Fitting a nanobody to a Flavobacterium DUF4249 protein

This site on a DUF4249 family protein from Flavobacterium poses a problem of mixed chemistry. Its loops, strands and short helices set aromatic and aliphatic side chains among charged and polar ones, so a binder has to cover greasy surface while compensating any polar group that it takes away from water.

The target sequence: MEFNGKELRAETTIPESVSIKELAIEKIDDFKRKIGIAFIDPDSKNYYQIATKIVGKDSLFIPTLYGTIDDETFTTKNVKLNLLKGIQFYPVENTETYFPSGKIVEVKLRTLEKKSYEFWNSWQNDILNGQNPLFPATFNLKSNIKGGLGIWAGYGADTKVIKMK

The starting binder, a nanobody (VHH): QVQLVESGGGLVQAGGSLRLSCAASGSLSNLLRIGWYRQAPGKQRELVAVIILGRFARYADSVEGRSTISSDNAKNTVYLQLSSLKPEDTAVYYCNAILLNANILFDLDEYWGQGTQVTVSS

Predicted complex (target, then binder):
């Protein structure tokens, strides 16, 4: 099968979604919250991406730190993880790694095709290592779809909403 | 464990300059973010400047153009240079470091210094 829009091939391109079982909040201080996610990893092979969107602040879902995951890293099917806000560099207050109190956050659990996982895992590792020669002098998270960010693939998804109270 | 010790605070005339130091003891492996907050009397603590992933410096609007954050990795020390100081810069300045916690899946270790007083006289 060759190209045709966002969904390249129906029989091979859309992994089955996995539902978010629970979201939890931990208060870090008066201004900062940490989100926990729980879900069941089925027996089938899965590649995950967890992403967040702060309502009223973010225009797109931003992958969390460590949020691009091969299910081979899990030692149990009942997965519980902390979510760390994905790196944002602008403005300075968005450099905080915890979620701001009082905001509504959308949390998306994606199941990825292997190729999508490989791209996002490479991107994630480059960020986490702080040594990314793949991007110019600025690392822009404003969804600058230029060069390597133009991946078009189907994914499974479940989305839940939580208020950072 | 990491301990952060600030120094370089004190009394300075408006328009003057000051260099704050944050010396870290312990390992800064997996450092995600290190920088400076400040808290004036009766006000909430605010972010002043940070270095992210050891590379990317960012500044609050209130100090943009008159501050520089830098590091000396050999000395495990981060500096905040403030110039053109104003009375509203008077505050306790705190060093803050956030390390990625490899031992707890997807968590962070956060460390704070005890603070150093900066007082800007008019």

No measurements stand behind the structures or binding outcomes described here; all are computed predictions. Numbering runs sequentially along each chain, without an antibody scheme, and residues belong to the binder unless marked as the target's. Each mutant is made from and compared with the reference, the best design so far, which begins as the starting nanobody.

Q: Leu32 in CDR1 rests against target Thr97. Would the L32H mutant be expected to bind more weakly than the reference, or more strongly?

A: Probably neither; the two are roughly equal in prediction. The histidine leans on target Leu65 instead, apparently an even trade, and the reference keeps its leucine.

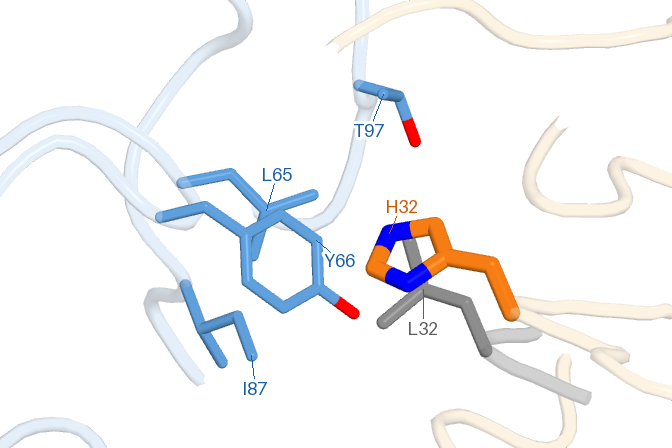
L32H near target Leu65 and Thr97, with the old side chain gray, the new one orange and target residues blue. Here and below, any dashes link polar atoms that lie close in one sampled model; some don't hold up in repeat predictions, and the text doesn't count them.

Q: Val50 in CDR2 just grazes target Val92 and Thr95. Would V50K strengthen the modelled grip?

A: No, it is predicted to weaken it. The mutant has no reliable pose, so the cause is uncertain, but this position may lack room for a long, charged side chain.

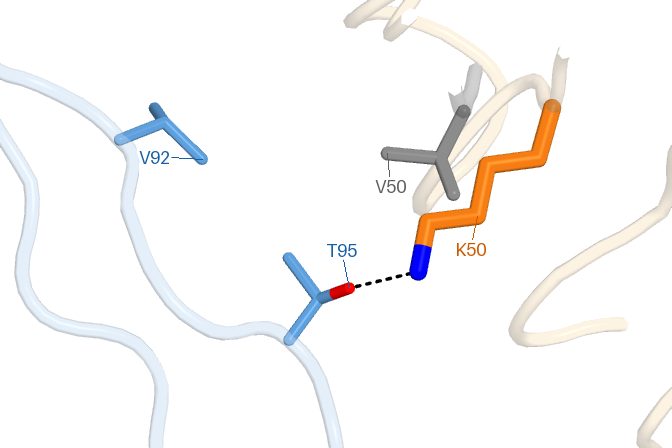
V50K beside target Val92 and Thr95.

Q: Phe56 in CDR2 lies against target Phe89. Is F56Y predicted to strengthen or weaken binding?

A: Neither; predicted binding stays about the same. Tyrosine keeps the aromatic contact and its hydroxyl seems to add little, so Phe56 stays.

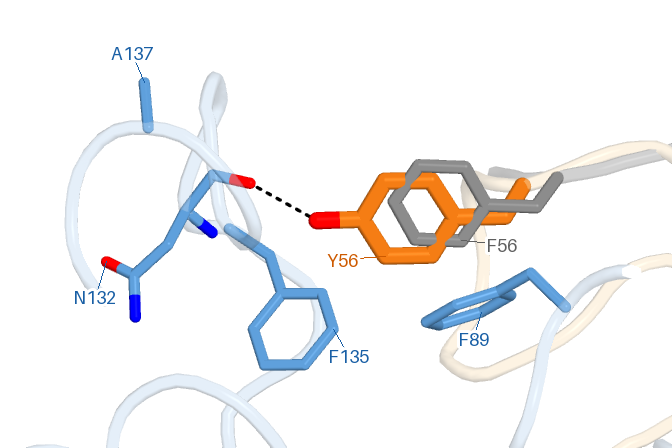
F56Y with target Phe89, Asn132 and Phe135.

Q: Leu100 in CDR3 contacts target Tyr66. Could L100E cost the binder some of its predicted grip?

A: No, the computed grip stays as before. Glutamate still lies against that tyrosine and adds a hydrogen bond to it, which may only repay the cost of partly dehydrating a charge. The mutation is not kept.

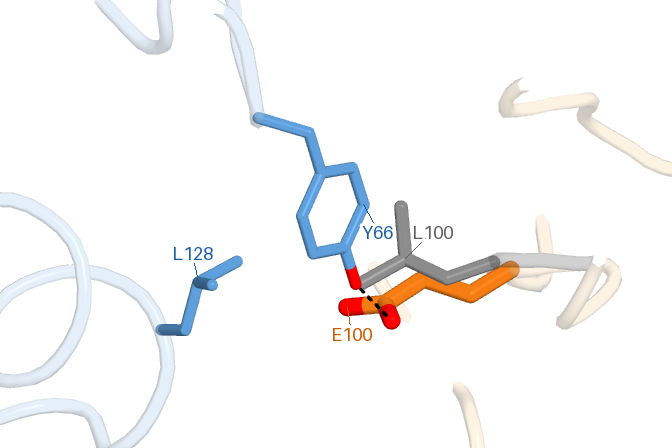
L100E with target Tyr66 and Leu128.

Q: Asp107 in CDR3 forms a salt bridge with Lys34 on a target strand. What's the binding outcome of D107L?

A: A large predicted reduction. No dependable pose emerges, but leucine cannot pair with a lysine's charge, so the missing salt bridge is a likely cause.

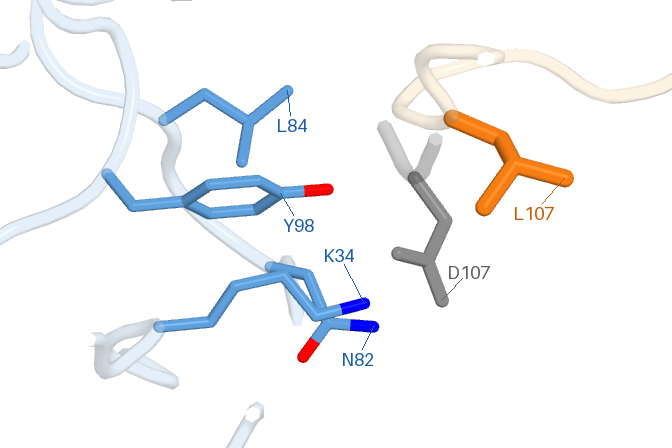
D107L near target Lys34, Asn82 and Leu84.

Q: Ile52 in CDR2 sits against target Phe89 and Thr95. Is there any binding benefit from I52Y?

A: Yes, a predicted benefit, and this mutant becomes the reference. Tyrosine keeps both partners while the pose shifts. Arg55 gains hydrogen bonds to the backbone of target Asp126 and Ile127, Phe106 reaches target Leu84, and Arg58 leaves target Val92. The larger ring may help by reseating the nanobody.

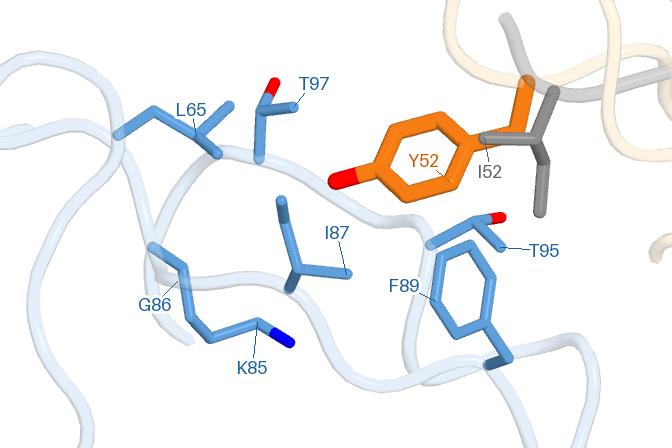
I52Y among target Ile87, Phe89 and Thr95.

Q: Arg33 in CDR1 lies along target Thr95, hydrogen bonds to it and makes a salt bridge with target Glu96. Would R33N be expected to bind more weakly than the reference, or more strongly?

A: Far more weakly, the prediction says, and the mutant cannot be placed with confidence. Asparagine is polar, but it has no charge and probably too little reach to do the arginine's work.

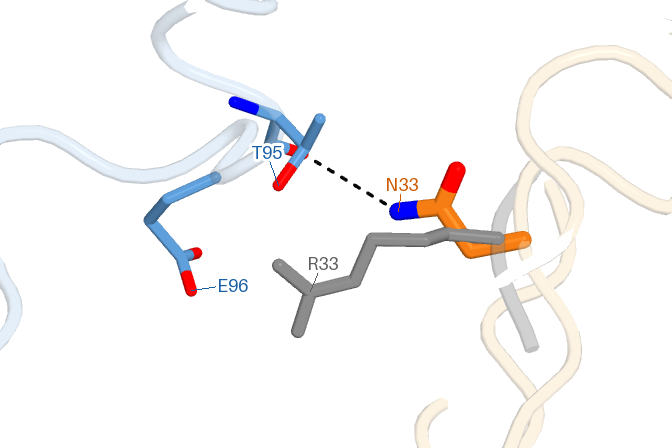
R33N beside target Thr95 and Glu96.

Q: Tyr59 in CDR2 only brushes target Val92. Would Y59V strengthen the modelled grip?

A: No, predicted binding stays roughly where it was. Valine makes the same faint contact, and Arg58 returns to target Val92 without evident gain. The reference keeps Tyr59.

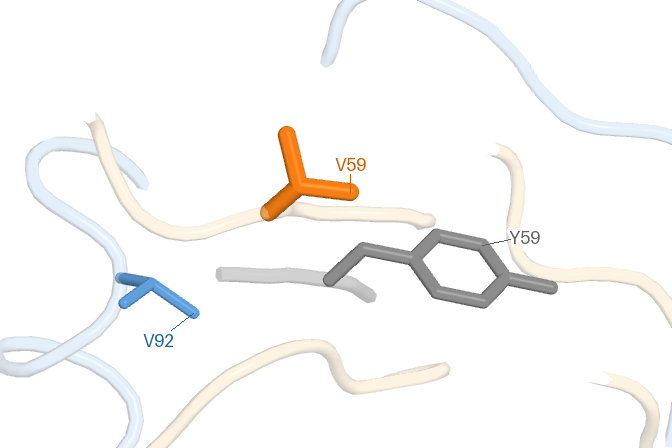
Y59V near target Val92.

Q: R33G removes the arginine side chain that engages target Thr95 and Glu96. Is it predicted to strengthen or weaken binding?

A: It is predicted to weaken it greatly, with no trustworthy pose. Glycine may also loosen CDR1, but the similar result with asparagine points to the loss of the long, positive side chain.

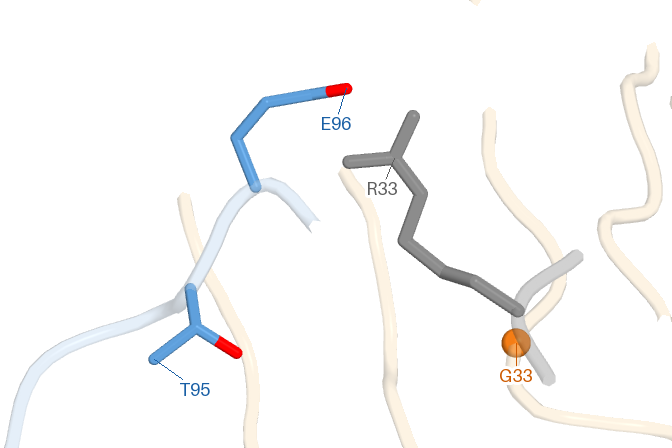
R33G beside target Thr95 and Glu96.

Q: Leu105 in CDR3 touches Leu81 on a target strand. Could L105I cost the binder some of its predicted grip?

A: No, the computed grip tightens, and the mutation joins I52Y in the reference. In place of that packing, Ile105 hydrogen bonds through its backbone to target Asn82, including a backbone-to-backbone link. Isoleucine branches close to the main chain and favors extended conformations, which may align CDR3 with the strand.

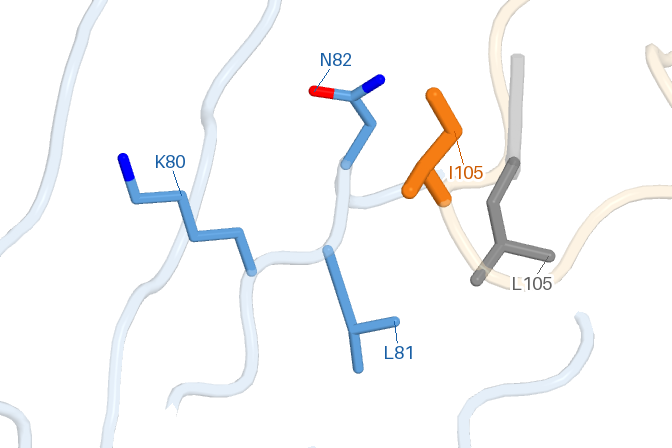
L105I along target Lys80, Leu81 and Asn82.

Q: Tyr52 now rests on target Phe89 and Thr95. What's the binding outcome of Y52V?

A: A predicted reduction. Valine touches both residues, and Leu53 and Arg58 even gain packing, but Arg55 loses its bond to the backbone of target Ile127 and Ile105 its backbone-to-backbone link with target Asn82. A small side chain may not support the same seating as the ring.

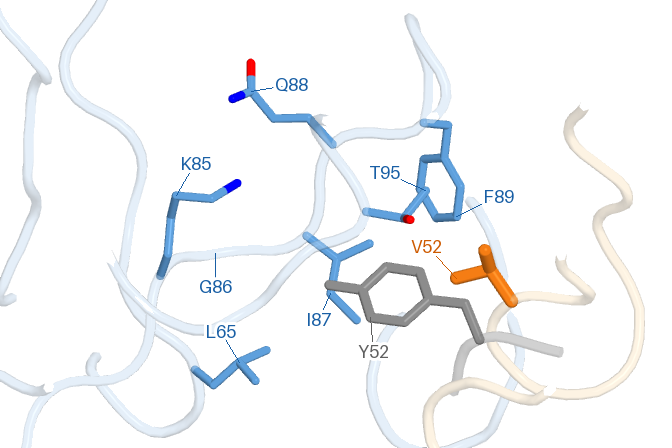
Y52V among target Ile87, Phe89 and Thr95.

Q: Y59F takes the hydroxyl off Tyr59, which still scarcely meets target Val92. Does it bring any binding benefit?

A: None; it is a large predicted liability. Phenylalanine is just as peripheral. Ile105 loses its hydrogen bonds to target Asn82, while Arg33, Tyr52 and Leu108 gain contacts. These changes do not readily explain so large a drop, and valine, tolerated in an earlier reference, also lacks the hydroxyl.

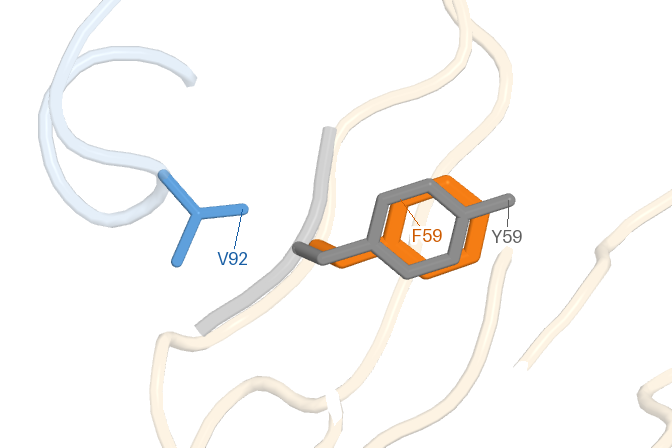
Y59F near target Val92.

Q: Arg58 in CDR2 lies across target Phe89 and Thr95. Would R58L be expected to bind more weakly than the reference, or more strongly?

A: More strongly, by prediction, so R58L is carried forward. Leucine keeps the contact with target Phe89, and framework Asp61 settles against target Tyr90, though Val50 eases off target Thr95. The arginine has no salt bridge here, so a compact hydrocarbon may cover the aromatic ring at a lower cost in lost hydration.

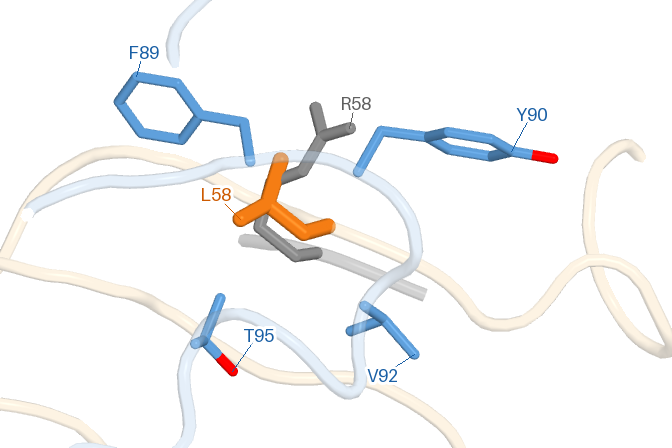
R58L with target Phe89, Tyr90 and Thr95.

Q: Val50 is in only glancing contact with target Val92 and Thr95. Would V50F strengthen the modelled grip?

A: No, the predicted grip weakens sharply. The ring merely skims target Val92. Leu32 and Leu47 gain contacts, but Leu53 parts from target Leu128 and Asp61 from target Tyr90. Taken with the lysine result, this suggests that extra bulk here disturbs the fit.

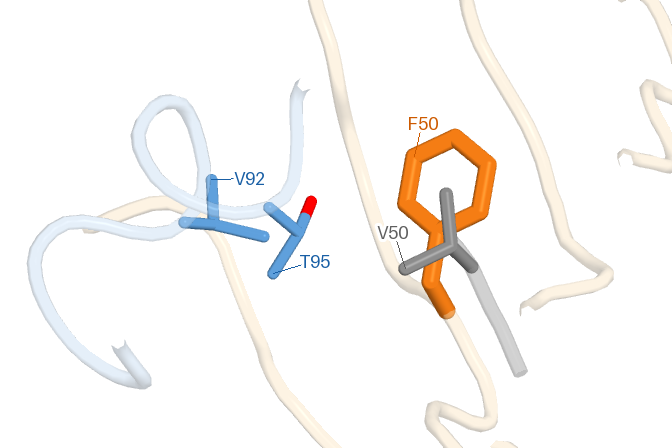
V50F beside target Val92 and Thr95.

Q: Phe106 in CDR3 nestles among target Tyr66, Leu81, Asn82 and Leu84. Is F106Y predicted to strengthen or weaken binding?

A: Neither; predicted binding hardly moves. Tyrosine hydrogen bonds to the backbone of target Tyr66 and, through its own backbone, to target Asn82, but loses target Leu84. Leu53 also leaves target Leu128, and Glu110 nears the like charge of target Glu96. Gains and losses plausibly cancel, and Phe106 stays.

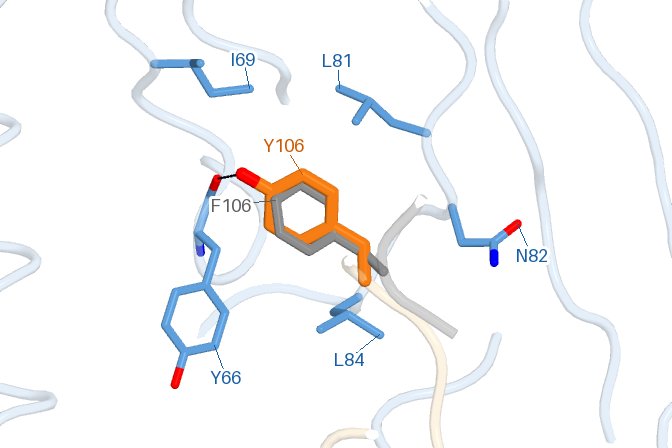
F106Y among target Tyr66, Leu81, Asn82 and Leu84.

Q: Arg55 in CDR2 leans on target Ile127 and Asn132. Could R55K cost the binder some of its predicted grip?

A: No, the modelled grip is much as before. Lysine lies against target Gly130, Phe56 picks up target Asn132 and Leu32 meets target Leu65, while Leu53 loses target Leu128. Either long, positive side chain seems to serve, and the reference keeps arginine.

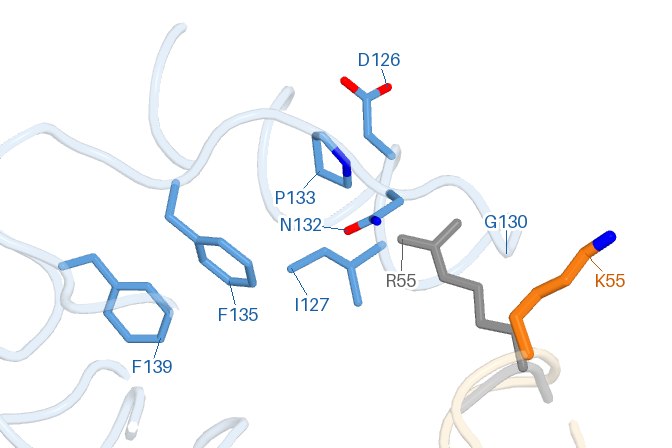
R55K near target Ile127, Gly130 and Asn132.

Q: Ile98 in CDR3 hardly reaches target Glu96. What's the binding outcome of I98Q?

A: A predicted improvement, making this the new reference. Glutamine hydrogen bonds to target Glu96 and Thr97. Arg33 gains a bond to the backbone of target Thr95, Val50 closes on that threonine, and Phe106 touches target Ile69. An amide probably suits this polar patch because it offers partners that a hydrocarbon cannot.

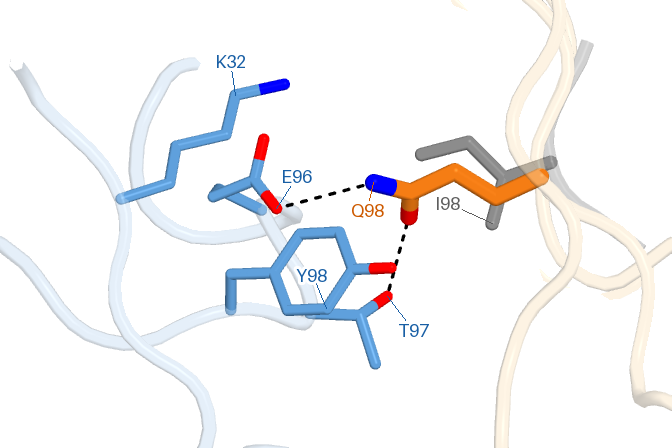
I98Q with target Lys32, Glu96 and Thr97.

Q: Y52H puts a smaller, more polar ring where Tyr52 meets target Phe89 and Thr95. Is there any binding benefit?

A: None; it is a predicted liability. Histidine holds target Thr95 but loses target Phe89, and new contacts from Leu32 to target Leu65 and Thr97 do not compensate. With isoleucine and valine also trailing tyrosine, a large aromatic surface appears to fit best.

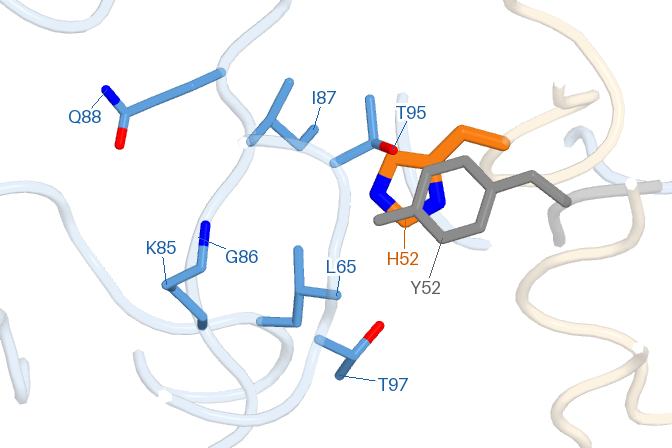
Y52H among target Leu65, Ile87, Thr95 and Thr97.

The best design overall is I52Y/R58L/I98Q/L105I, which has a confidently modelled interface and is predicted to bind far better than the starting nanobody.

Its sequence: QVQLVESGGGLVQAGGSLRLSCAASGSLSNLLRIGWYRQAPGKQRELVAVIYLGRFALYADSVEGRSTISSDNAKNTVYLQLSSLKPEDTAVYYCNAQLLNANIIFDLDEYWGQGTQVTVSS

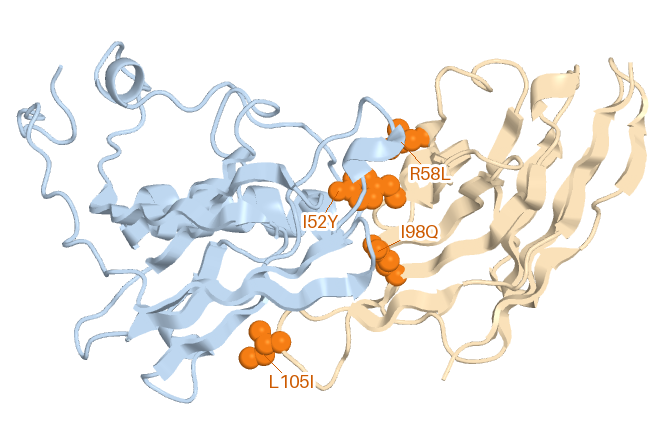
The whole final complex, with the target pale blue, the binder pale orange and the side chains of I52Y/R58L/I98Q/L105I as orange spheres.

On the polar parts of this target, the predictions favor matched partners: a long, positive Arg33 for target Thr95 and Glu96, an amide at position 98 for target Glu96 and Thr97, and an acidic Asp107 for target Lys34. Around target Phe89, they favor a large aromatic at position 52 and leucine over arginine at 58.

Along the target strand bearing Leu81 and Asn82, they prefer isoleucine at 105, although the final model shows it packing on target Leu81 without the earlier backbone bonds, leaving the reason uncertain. Next to it, Phe106 and Leu108 cover largely hydrophobic surface. There is some latitude too: either phenylalanine or tyrosine serves at 56 and 106, and histidine at 32, lysine at 55 and glutamate at 100 change little. An added hydrogen bond alone does not assure a gain.

The predictions argue against stripping the charged side chains from 33 or 107, enlarging Val50, or shrinking Tyr52. They also disfavor phenylalanine at 59, so even a position with almost no target contact cannot be assumed free to change.